# Notebook: a 72-residue minibinder against an ASCH domain-containing protein

The target is an ASCH domain-containing protein from the Patescibacteria group.

Target sequence: MRHKMKLGSVPFNKIASGTKVIESRLYDEKRQAISIGDEIIFCESDNLNNSFNTIVKDLLRHSSFLELFDSQDTSLFGSTSKDELLAEVRQFYSEEDEHKYGVVGIKVEKMI

Starting binder sequence: SRARRRRRLREQIDEARDDIQENYQKYVALVYKRRLGRLSRRERRRAARAYRRTARRLRARLRRLKRLLRSV

Backbone model:
């Protein structure tokens, strides 16, 4: 199955270059439709004609972003700071929604 | 139908969360430019105000959609 997801330029370029391999999201209904082996087309939100294809290699489900970030090397999320990752997700997601849905680390590999 | 309306609202809620993330990521890119000396202090303050205004609007939309879902 093929999915489309938008990213801002910084994380977009990090996934495109391979310096980020795990995208962290709420395990909402849109993400619950993703399976290992599916394709994700990442589009740059400021330039939607700029995109690349990836394949889902793993789905890392946890009850919280803290547990997800603890479970993997911080560099795989494209960051040098776990605290920055945690502060960032608080800008997107409430603790109520995190508790309700849980979280997912979507591990991807760029397709040629 | 009620089920179709609820499904549409859940989709809009997911998209609203994605929009909140995208707005933040645009702002972080500007903060990065500031660290590289590519923005003046005044330009940085304007960008921060624009970010906050958009973020408030998007969060209010998310809250409204959540209220509508509870009422359906």

Nothing here was tested at the bench; the structures and the effects on binding are all a model's predictions.

## Trial 1: R17→K

The first substitution was R17→K, in the binder's helix 1. In the working design, R17 lay against the target's L26 and Y93 and formed a salt bridge with the target's D97.

Given R17→K, the variant was expected to fall far short of the working design in binding the target, so R17 stayed. The model found no dependable placement for K17. Lysine keeps the positive charge, so charge alone cannot explain the loss; perhaps arginine's larger, flatter end group matters beside Y93.

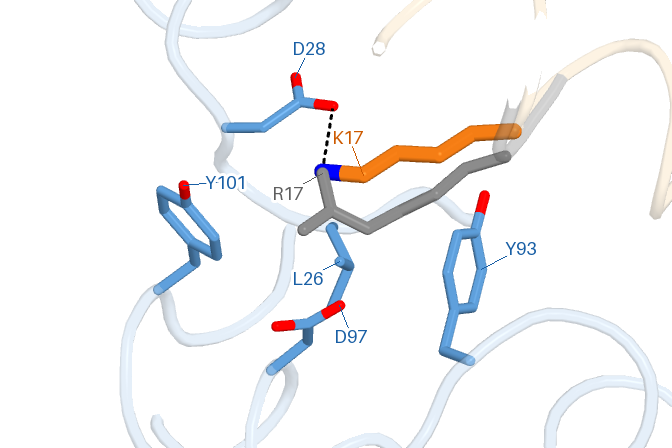
Close-up of R17→K with the target's L26, D28, Y93, D97 and Y101; old side chain gray, new one orange, target residues blue. Here and below, any dashes link polar atoms that lie close in one sampled model; the discussion ignores those that don't recur across predictions.

## Trial 2: R17→S with D18→G

Two neighbors in helix 1 changed together: R17→S and D18→G. R17 had the contacts already described, while D18 formed salt bridges with the target's R25, K30 and R31.

Under this pair, the interface with the target was predicted to become much weaker, and neither change was kept. Neither new residue could be placed with confidence. Both charged side chains were gone at once, which probably left D97 and the target's basic cluster without partners. The pair cannot show which loss mattered more.

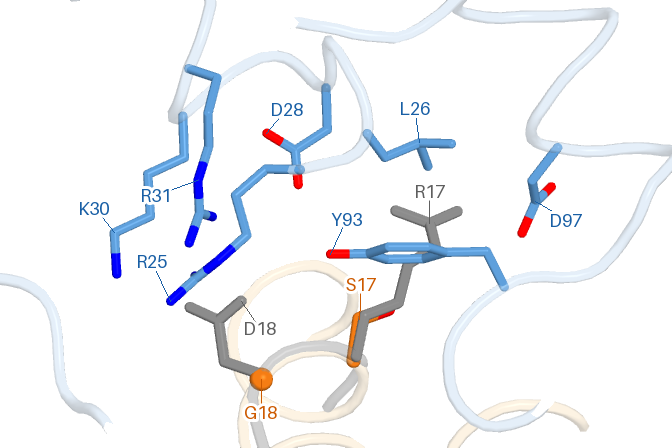
Close-up of R17→S and D18→G, laid onto the earlier design's pose, with the target's R25, L26, D28, K30, R31, Y93 and D97.

## Trial 3: I20→L with R59→K

This trial paired I20→L in helix 1 with R59→K in helix 2. I20 made only slight contact with the target's Q91 and F92; R59 hydrogen-bonded to the backbone of Q91.

Put simply, the two substitutions were predicted to make this binder stick to the target about as well as before, and the working design was left unchanged. L20 now lay against F92, but K59 only grazed the target's R90 and Q91, without the hydrogen bond. Elsewhere, the binder's Q21, E22 and Q25 gained contacts while D14 and R17 each lost one. The gains and losses may roughly have cancelled.

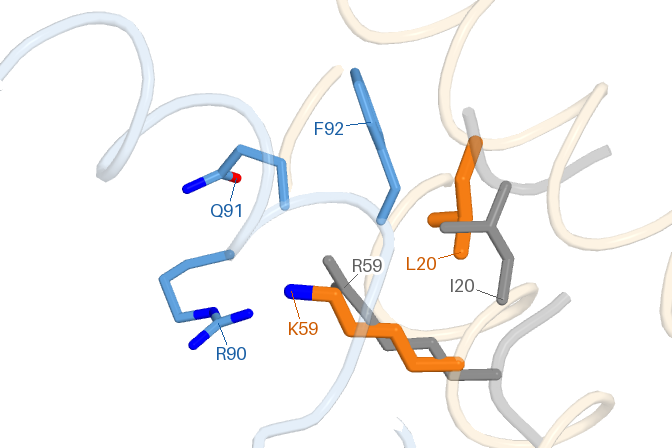
Close-up of I20→L and R59→K with the target's R90, Q91 and F92.

## Trial 4: R17→L

Position 17 in helix 1 was changed again, this time alone, as R17→L. The arginine being replaced still touched the target's L26 and Y93 and was still paired with D97.

Given R17→L, the variant was expected to fall far short of the working design in binding the target, and R17 was retained. L17 had no reliable modelled position. Leucine could suit L26, but it has no charge to offer D97, which is a likely part of the problem.

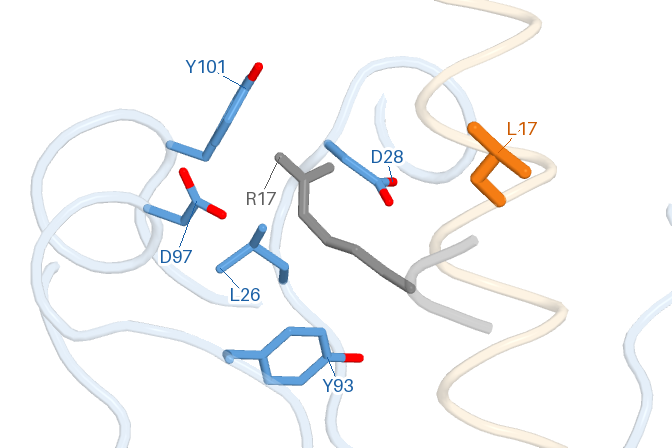
Close-up of R17→L, laid onto the earlier design's pose, with the target's L26, D28, Y93, D97 and Y101.

## Trial 5: Y51→T

The substitution was Y51→T, in helix 2. Y51 sat at the margin of the interface, with only a light touch on the target's Q91.

Under Y51→T, the interface with the target was predicted to become weaker, so the tyrosine stayed. T51 had no lasting contact with the target. Threonine is much smaller, and it may simply fail to reach Q91.

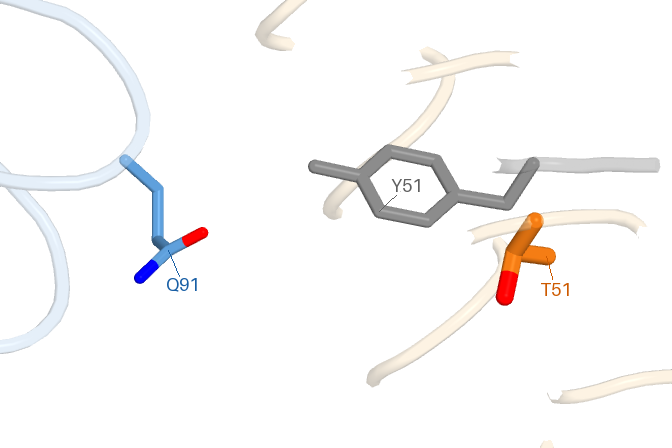
Close-up of Y51→T with the target's Q91.

## Trial 6: I20→A with Y51→M

Here I20→A in helix 1 was combined with Y51→M in helix 2. Both original residues made light contact with the target's Q91, and I20 also brushed F92.

Put simply, this pair was predicted to make the binder stick to the target far less tightly, and it was not adopted. Neither A20 nor M51 settled into a trustworthy position. Alanine offers much less nonpolar surface to F92 than isoleucine does, which may have contributed, but the two effects cannot be separated.

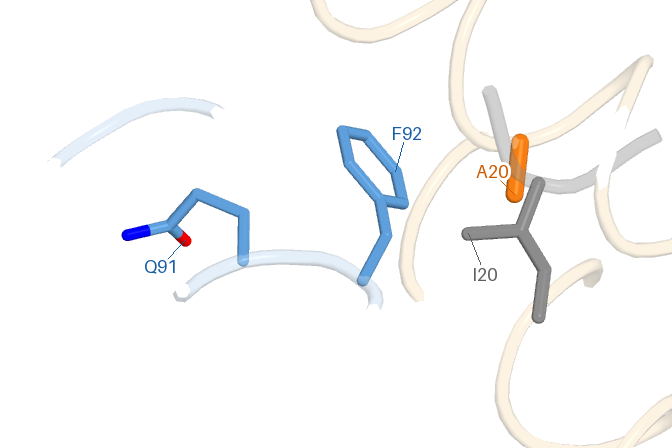
Close-up of I20→A with the target's Q91 and F92.

## Trial 7: Q25→V with Y51→H

Q25→V in helix 1 was tried together with Y51→H in helix 2. Q25 lay against the target's G8 and P11 and hydrogen-bonded to the backbone of G8; Y51 made its slight contact with Q91.

Given Q25→V and Y51→H, the variant was expected to fall far short of the working design in binding the target. The original pair stayed. The model gave no firm placement for either new side chain. Valine's side chain cannot form hydrogen bonds, so the link to G8 was probably lost, though the change at 51 may share the blame.

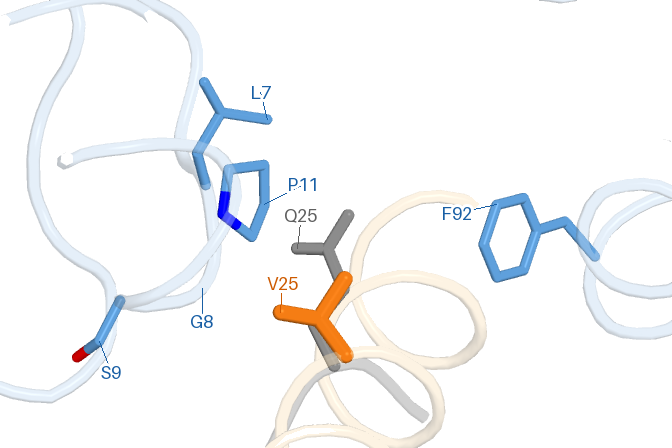
Close-up of Q25→V, laid onto the earlier design's pose, with the target's L7, G8, S9, P11 and F92.

## Trial 8: Q21→E with R59→L

The substitutions were Q21→E in helix 1 and R59→L in helix 2. Q21 hydrogen-bonded to the target's E23 and R25 and lay against R25 and F92. R59 hydrogen-bonded to the backbone of Q91.

Under this pair, the interface with the target was predicted to become much weaker, so both original residues remained. E21 and L59 could not be placed with confidence. A negative charge at 21 would probably be unwelcome near E23, while leucine could not replace the hydrogen bond from R59. Their shares remain unresolved.

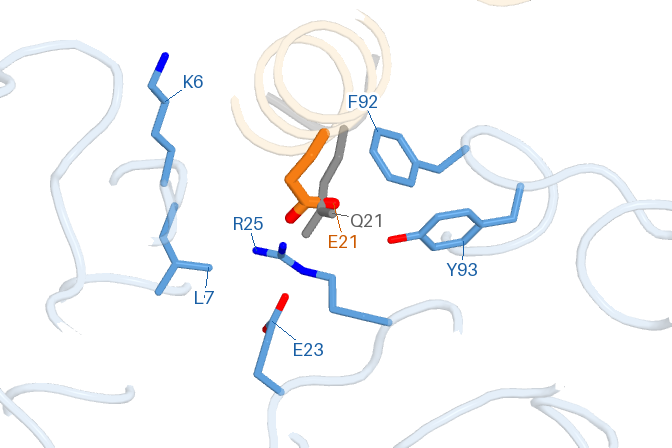
Close-up of Q21→E with the target's K6, L7, E23, R25, F92 and Y93.

## Trial 9: D14→K with D18→N

Two acidic residues of helix 1 changed: D14→K and D18→N. D14 touched the target's D28 and K30 and hydrogen-bonded to the backbone of K30, although its charge matched that of nearby D28. D18 held salt bridges with R25, K30 and R31.

Put simply, these substitutions were predicted to make the binder stick to the target far less tightly, and the working design kept both aspartates. Neither K14 nor N18 had a dependable modelled position. The pair removed two negative charges and added a positive one beside a basic part of the target, a likely cause of repulsion.

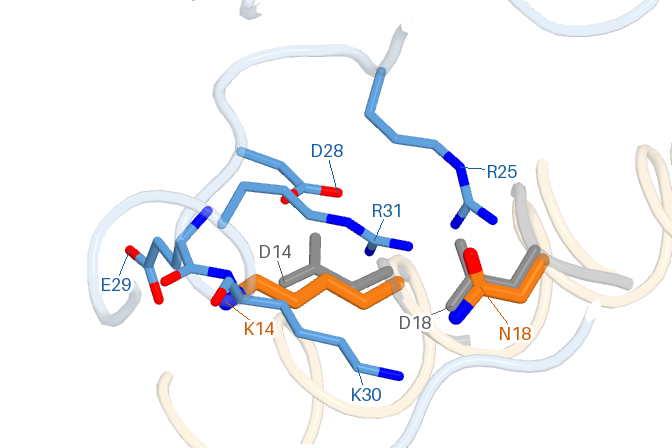
Close-up of D14→K and D18→N, laid onto the earlier design's pose, with the target's R25, D28, E29, K30 and R31.

## Trial 10: Y24→E with K66→Y

Y24→E in helix 1 was paired with K66→Y in helix 2. Y24 lay across the target's E88, Q91 and F92, and K66 formed a salt bridge with D97.

Given Y24→E and K66→Y, the variant was expected to fall far short of the working design in binding the target, and neither substitution was carried forward. Both new residues lacked a reliable placement. Glutamate would bring a negative charge toward E88 and lose the aromatic surface facing F92; Y66 could not supply the charge that had paired with D97. Either loss could have mattered.

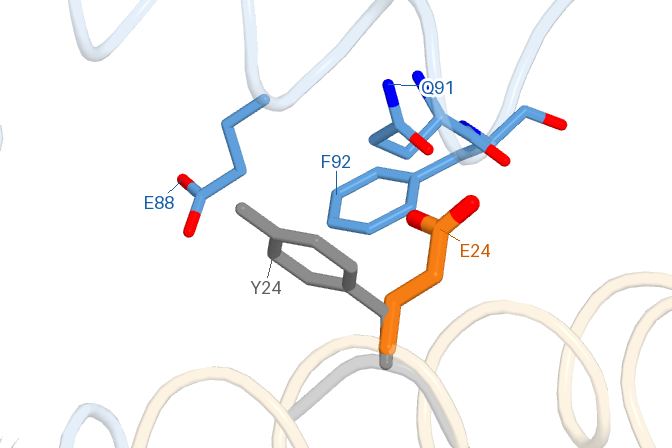
Close-up of Y24→E, laid onto the earlier design's pose, with the target's E88, Q91 and F92.

## Trial 11: Q21→D

Position 21 was now tested alone, as Q21→D. The glutamine still hydrogen-bonded to the target's E23 and R25 and rested on R25 and F92.

Under Q21→D, the interface with the target was predicted to become much weaker, so Q21 stayed. D21 had no confident position. As with glutamate, a negative charge near E23 is a plausible reason, and here no second substitution clouded the result.

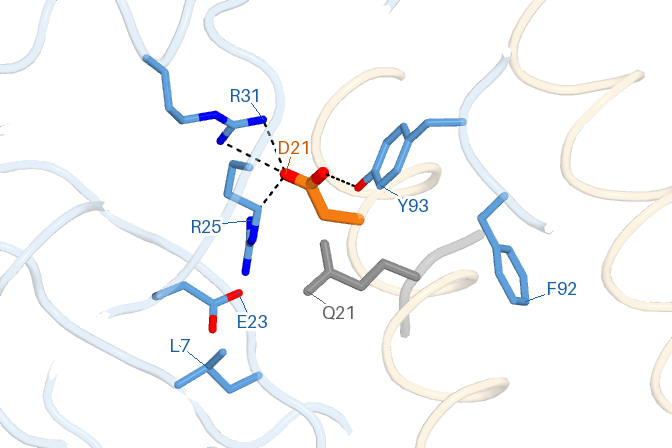
Close-up of Q21→D with the target's L7, E23, R25, R31, F92 and Y93.

## Trial 12: R17→F

The substitution was R17→F, again in helix 1. The arginine's neighbors were unchanged: the target's L26 and Y93 alongside, and D97 as its charged partner.

Put simply, R17→F was predicted to make this binder stick to the target far less tightly, and R17 remained in the working design. No trustworthy placement emerged for F17. An aromatic ring might suit Y93, but it cannot balance the charge of D97.

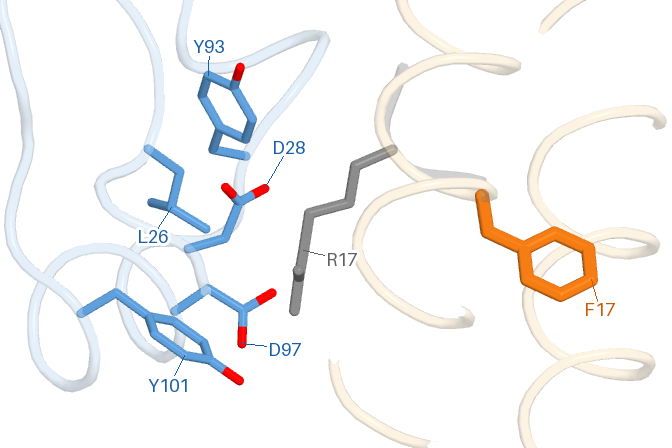
Close-up of R17→F, laid onto the earlier design's pose, with the target's L26, D28, Y93, D97 and Y101.

## Trial 13: E22→H with K26→E

Two charged residues in helix 1 changed together: E22→H and K26→E. E22 touched the target's K6 and S45 and formed a salt bridge with K6. K26 formed one with D46.

Given E22→H and K26→E, the variant was expected to surpass the working design in binding the target, and both substitutions were carried forward. H22 touched S45 and hydrogen-bonded to D46, while E26 sat near D46 despite their like charges. The binder's R17 also gained a salt bridge with the target's D28. These contacts do not fully explain the improvement, and credit cannot be divided between the two changes.

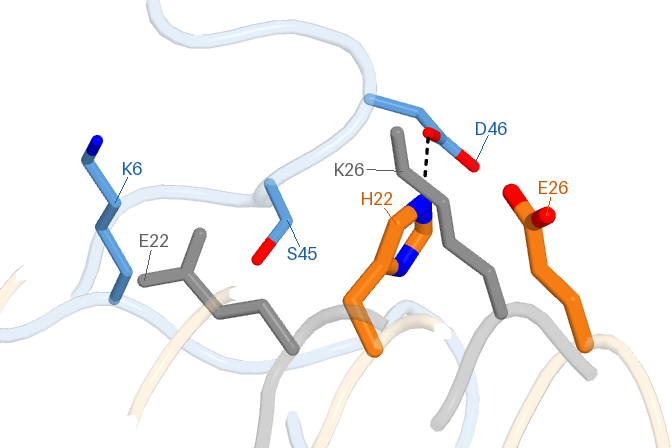
Close-up of E22→H and K26→E with the target's K6, S45 and D46.

## Trial 14: D14→Q with K66→N

Starting from the updated design, D14→Q in helix 1 was combined with K66→N in helix 2. D14 now formed salt bridges with the target's K30 and R31, still close to like-charged D28. K66 remained paired with D97.

Under this pair, the interface with the target was predicted to become much weaker, and the working design did not change. Q14 touched D28 and K30 and hydrogen-bonded to the backbone of K30, but N66 had no steady contact. Losing the charge that had faced D97 may have contributed; the effect of Q14 alone is unknown.

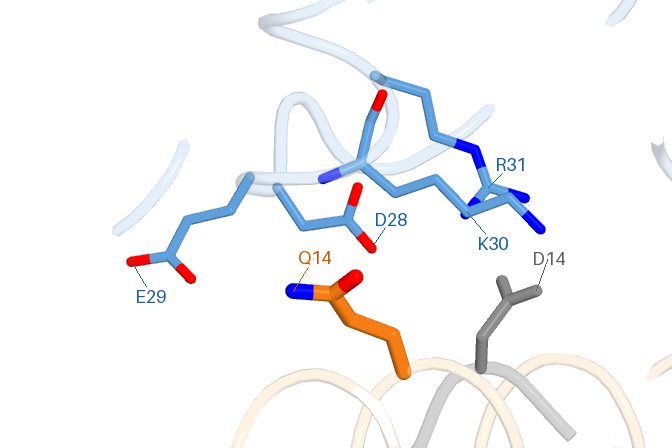
Close-up of D14→Q with the target's D28, E29, K30 and R31.

## Trial 15: E15→D

The substitution was E15→D, in helix 1. E15 had no steady contact with the target.

Put simply, E15→D was predicted to make this binder stick to the target about as well as before, so E15 was kept. D15 did form a salt bridge with the target's K6. The contacts do not show why this brought no clear benefit.

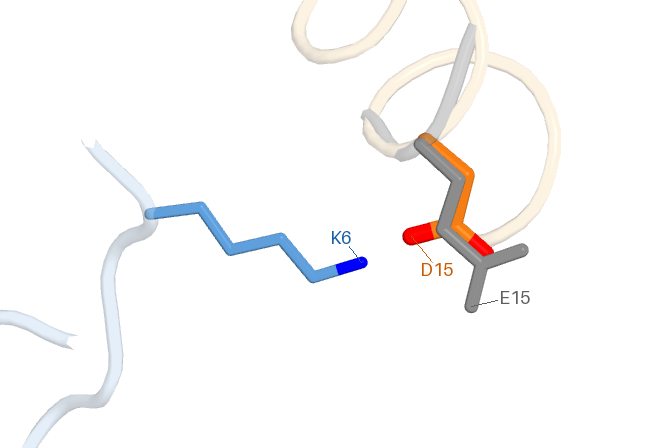
Close-up of E15→D with the target's K6.

## Trial 16: D14→I

Position 14 in helix 1 was changed alone, as D14→I. The aspartate had salt bridges with the target's K30 and R31 but sat close to the like charge of D28.

Given D14→I, the variant was expected to surpass the working design in binding the target, and I14 was carried forward. It lay against D28, E29 and K30. The binder's D18 was again paired with K30 and R31, though it now sat near D28, and H22 lost its hydrogen bond to D46. Removing the negative charge at 14 probably eased repulsion from D28, while isoleucine still provided a surface for packing.

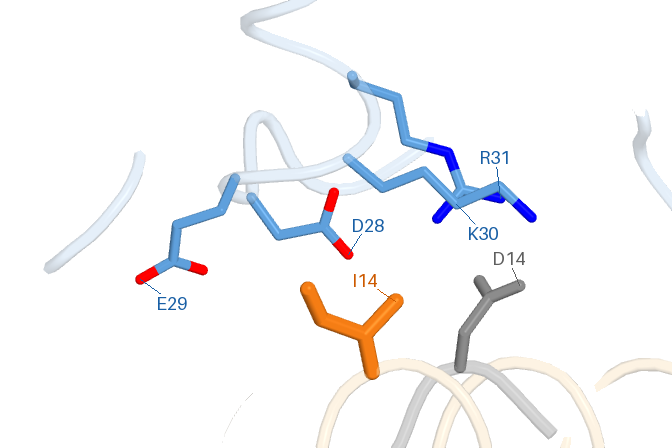
Close-up of D14→I with the target's D28, E29, K30 and R31.

## The final design

The overall best was the last working design, which carries D14→I, E22→H and K26→E. It is predicted to bind better than the starting binder.

Final binder sequence: SRARRRRRLREQIIEARDDIQHNYQEYVALVYKRRLGRLSRRERRRAARAYRRTARRLRARLRRLKRLLRSV

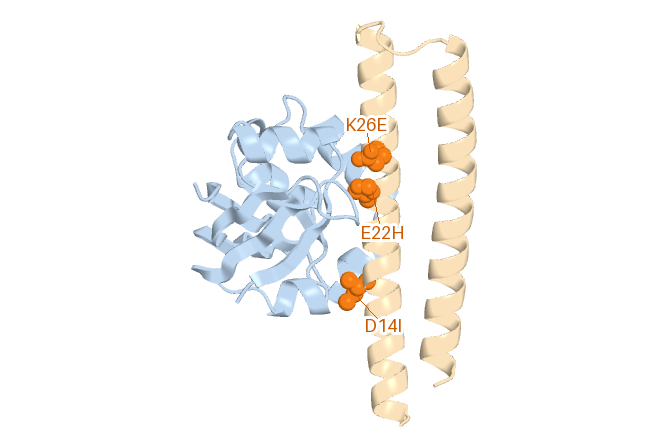
The whole final complex, with the target pale blue, the binder pale orange, and side chains that differ from the start shown as orange spheres.

## What this target wants from a binder

The predictions favor a helix 1 that carries most of the interface, with helix 2 in support. Position 17 gives the clearest lesson: keep arginine. It lies against the target's L26 and Y93 and pairs with D28 and D97, and neither lysine, leucine nor phenylalanine was predicted to replace it. Position 21 favors a neutral, polar glutamine near E23 and R25; aspartate alone was predicted to be far worse, and glutamate fared no better in a pair.

At position 18, a negative charge suits the target's R25, K30 and R31, though its loss was only modelled alongside other changes. Position 14, close to D28, favored nonpolar isoleucine over aspartate. Lysine and glutamine there appeared only in poor pairs, so neither was judged alone.

Other preferences are more tentative. An aromatic residue at 24 suits F92, glutamine at 25 suits the backbone of G8, and a positive charge at 66 suits D97, but each was tested only in combination. Position 20 seems to accept leucine but perhaps not alanine. Tyrosine at 51 is worth keeping despite its light contact, since threonine alone was predicted to weaken binding. Histidine at 22 and glutamate at 26 are best treated as a pair.

The main things to avoid are negative charge at 21 and the loss of arginine at 17. An extra salt bridge is no guarantee of improvement either, as aspartate at 15 showed.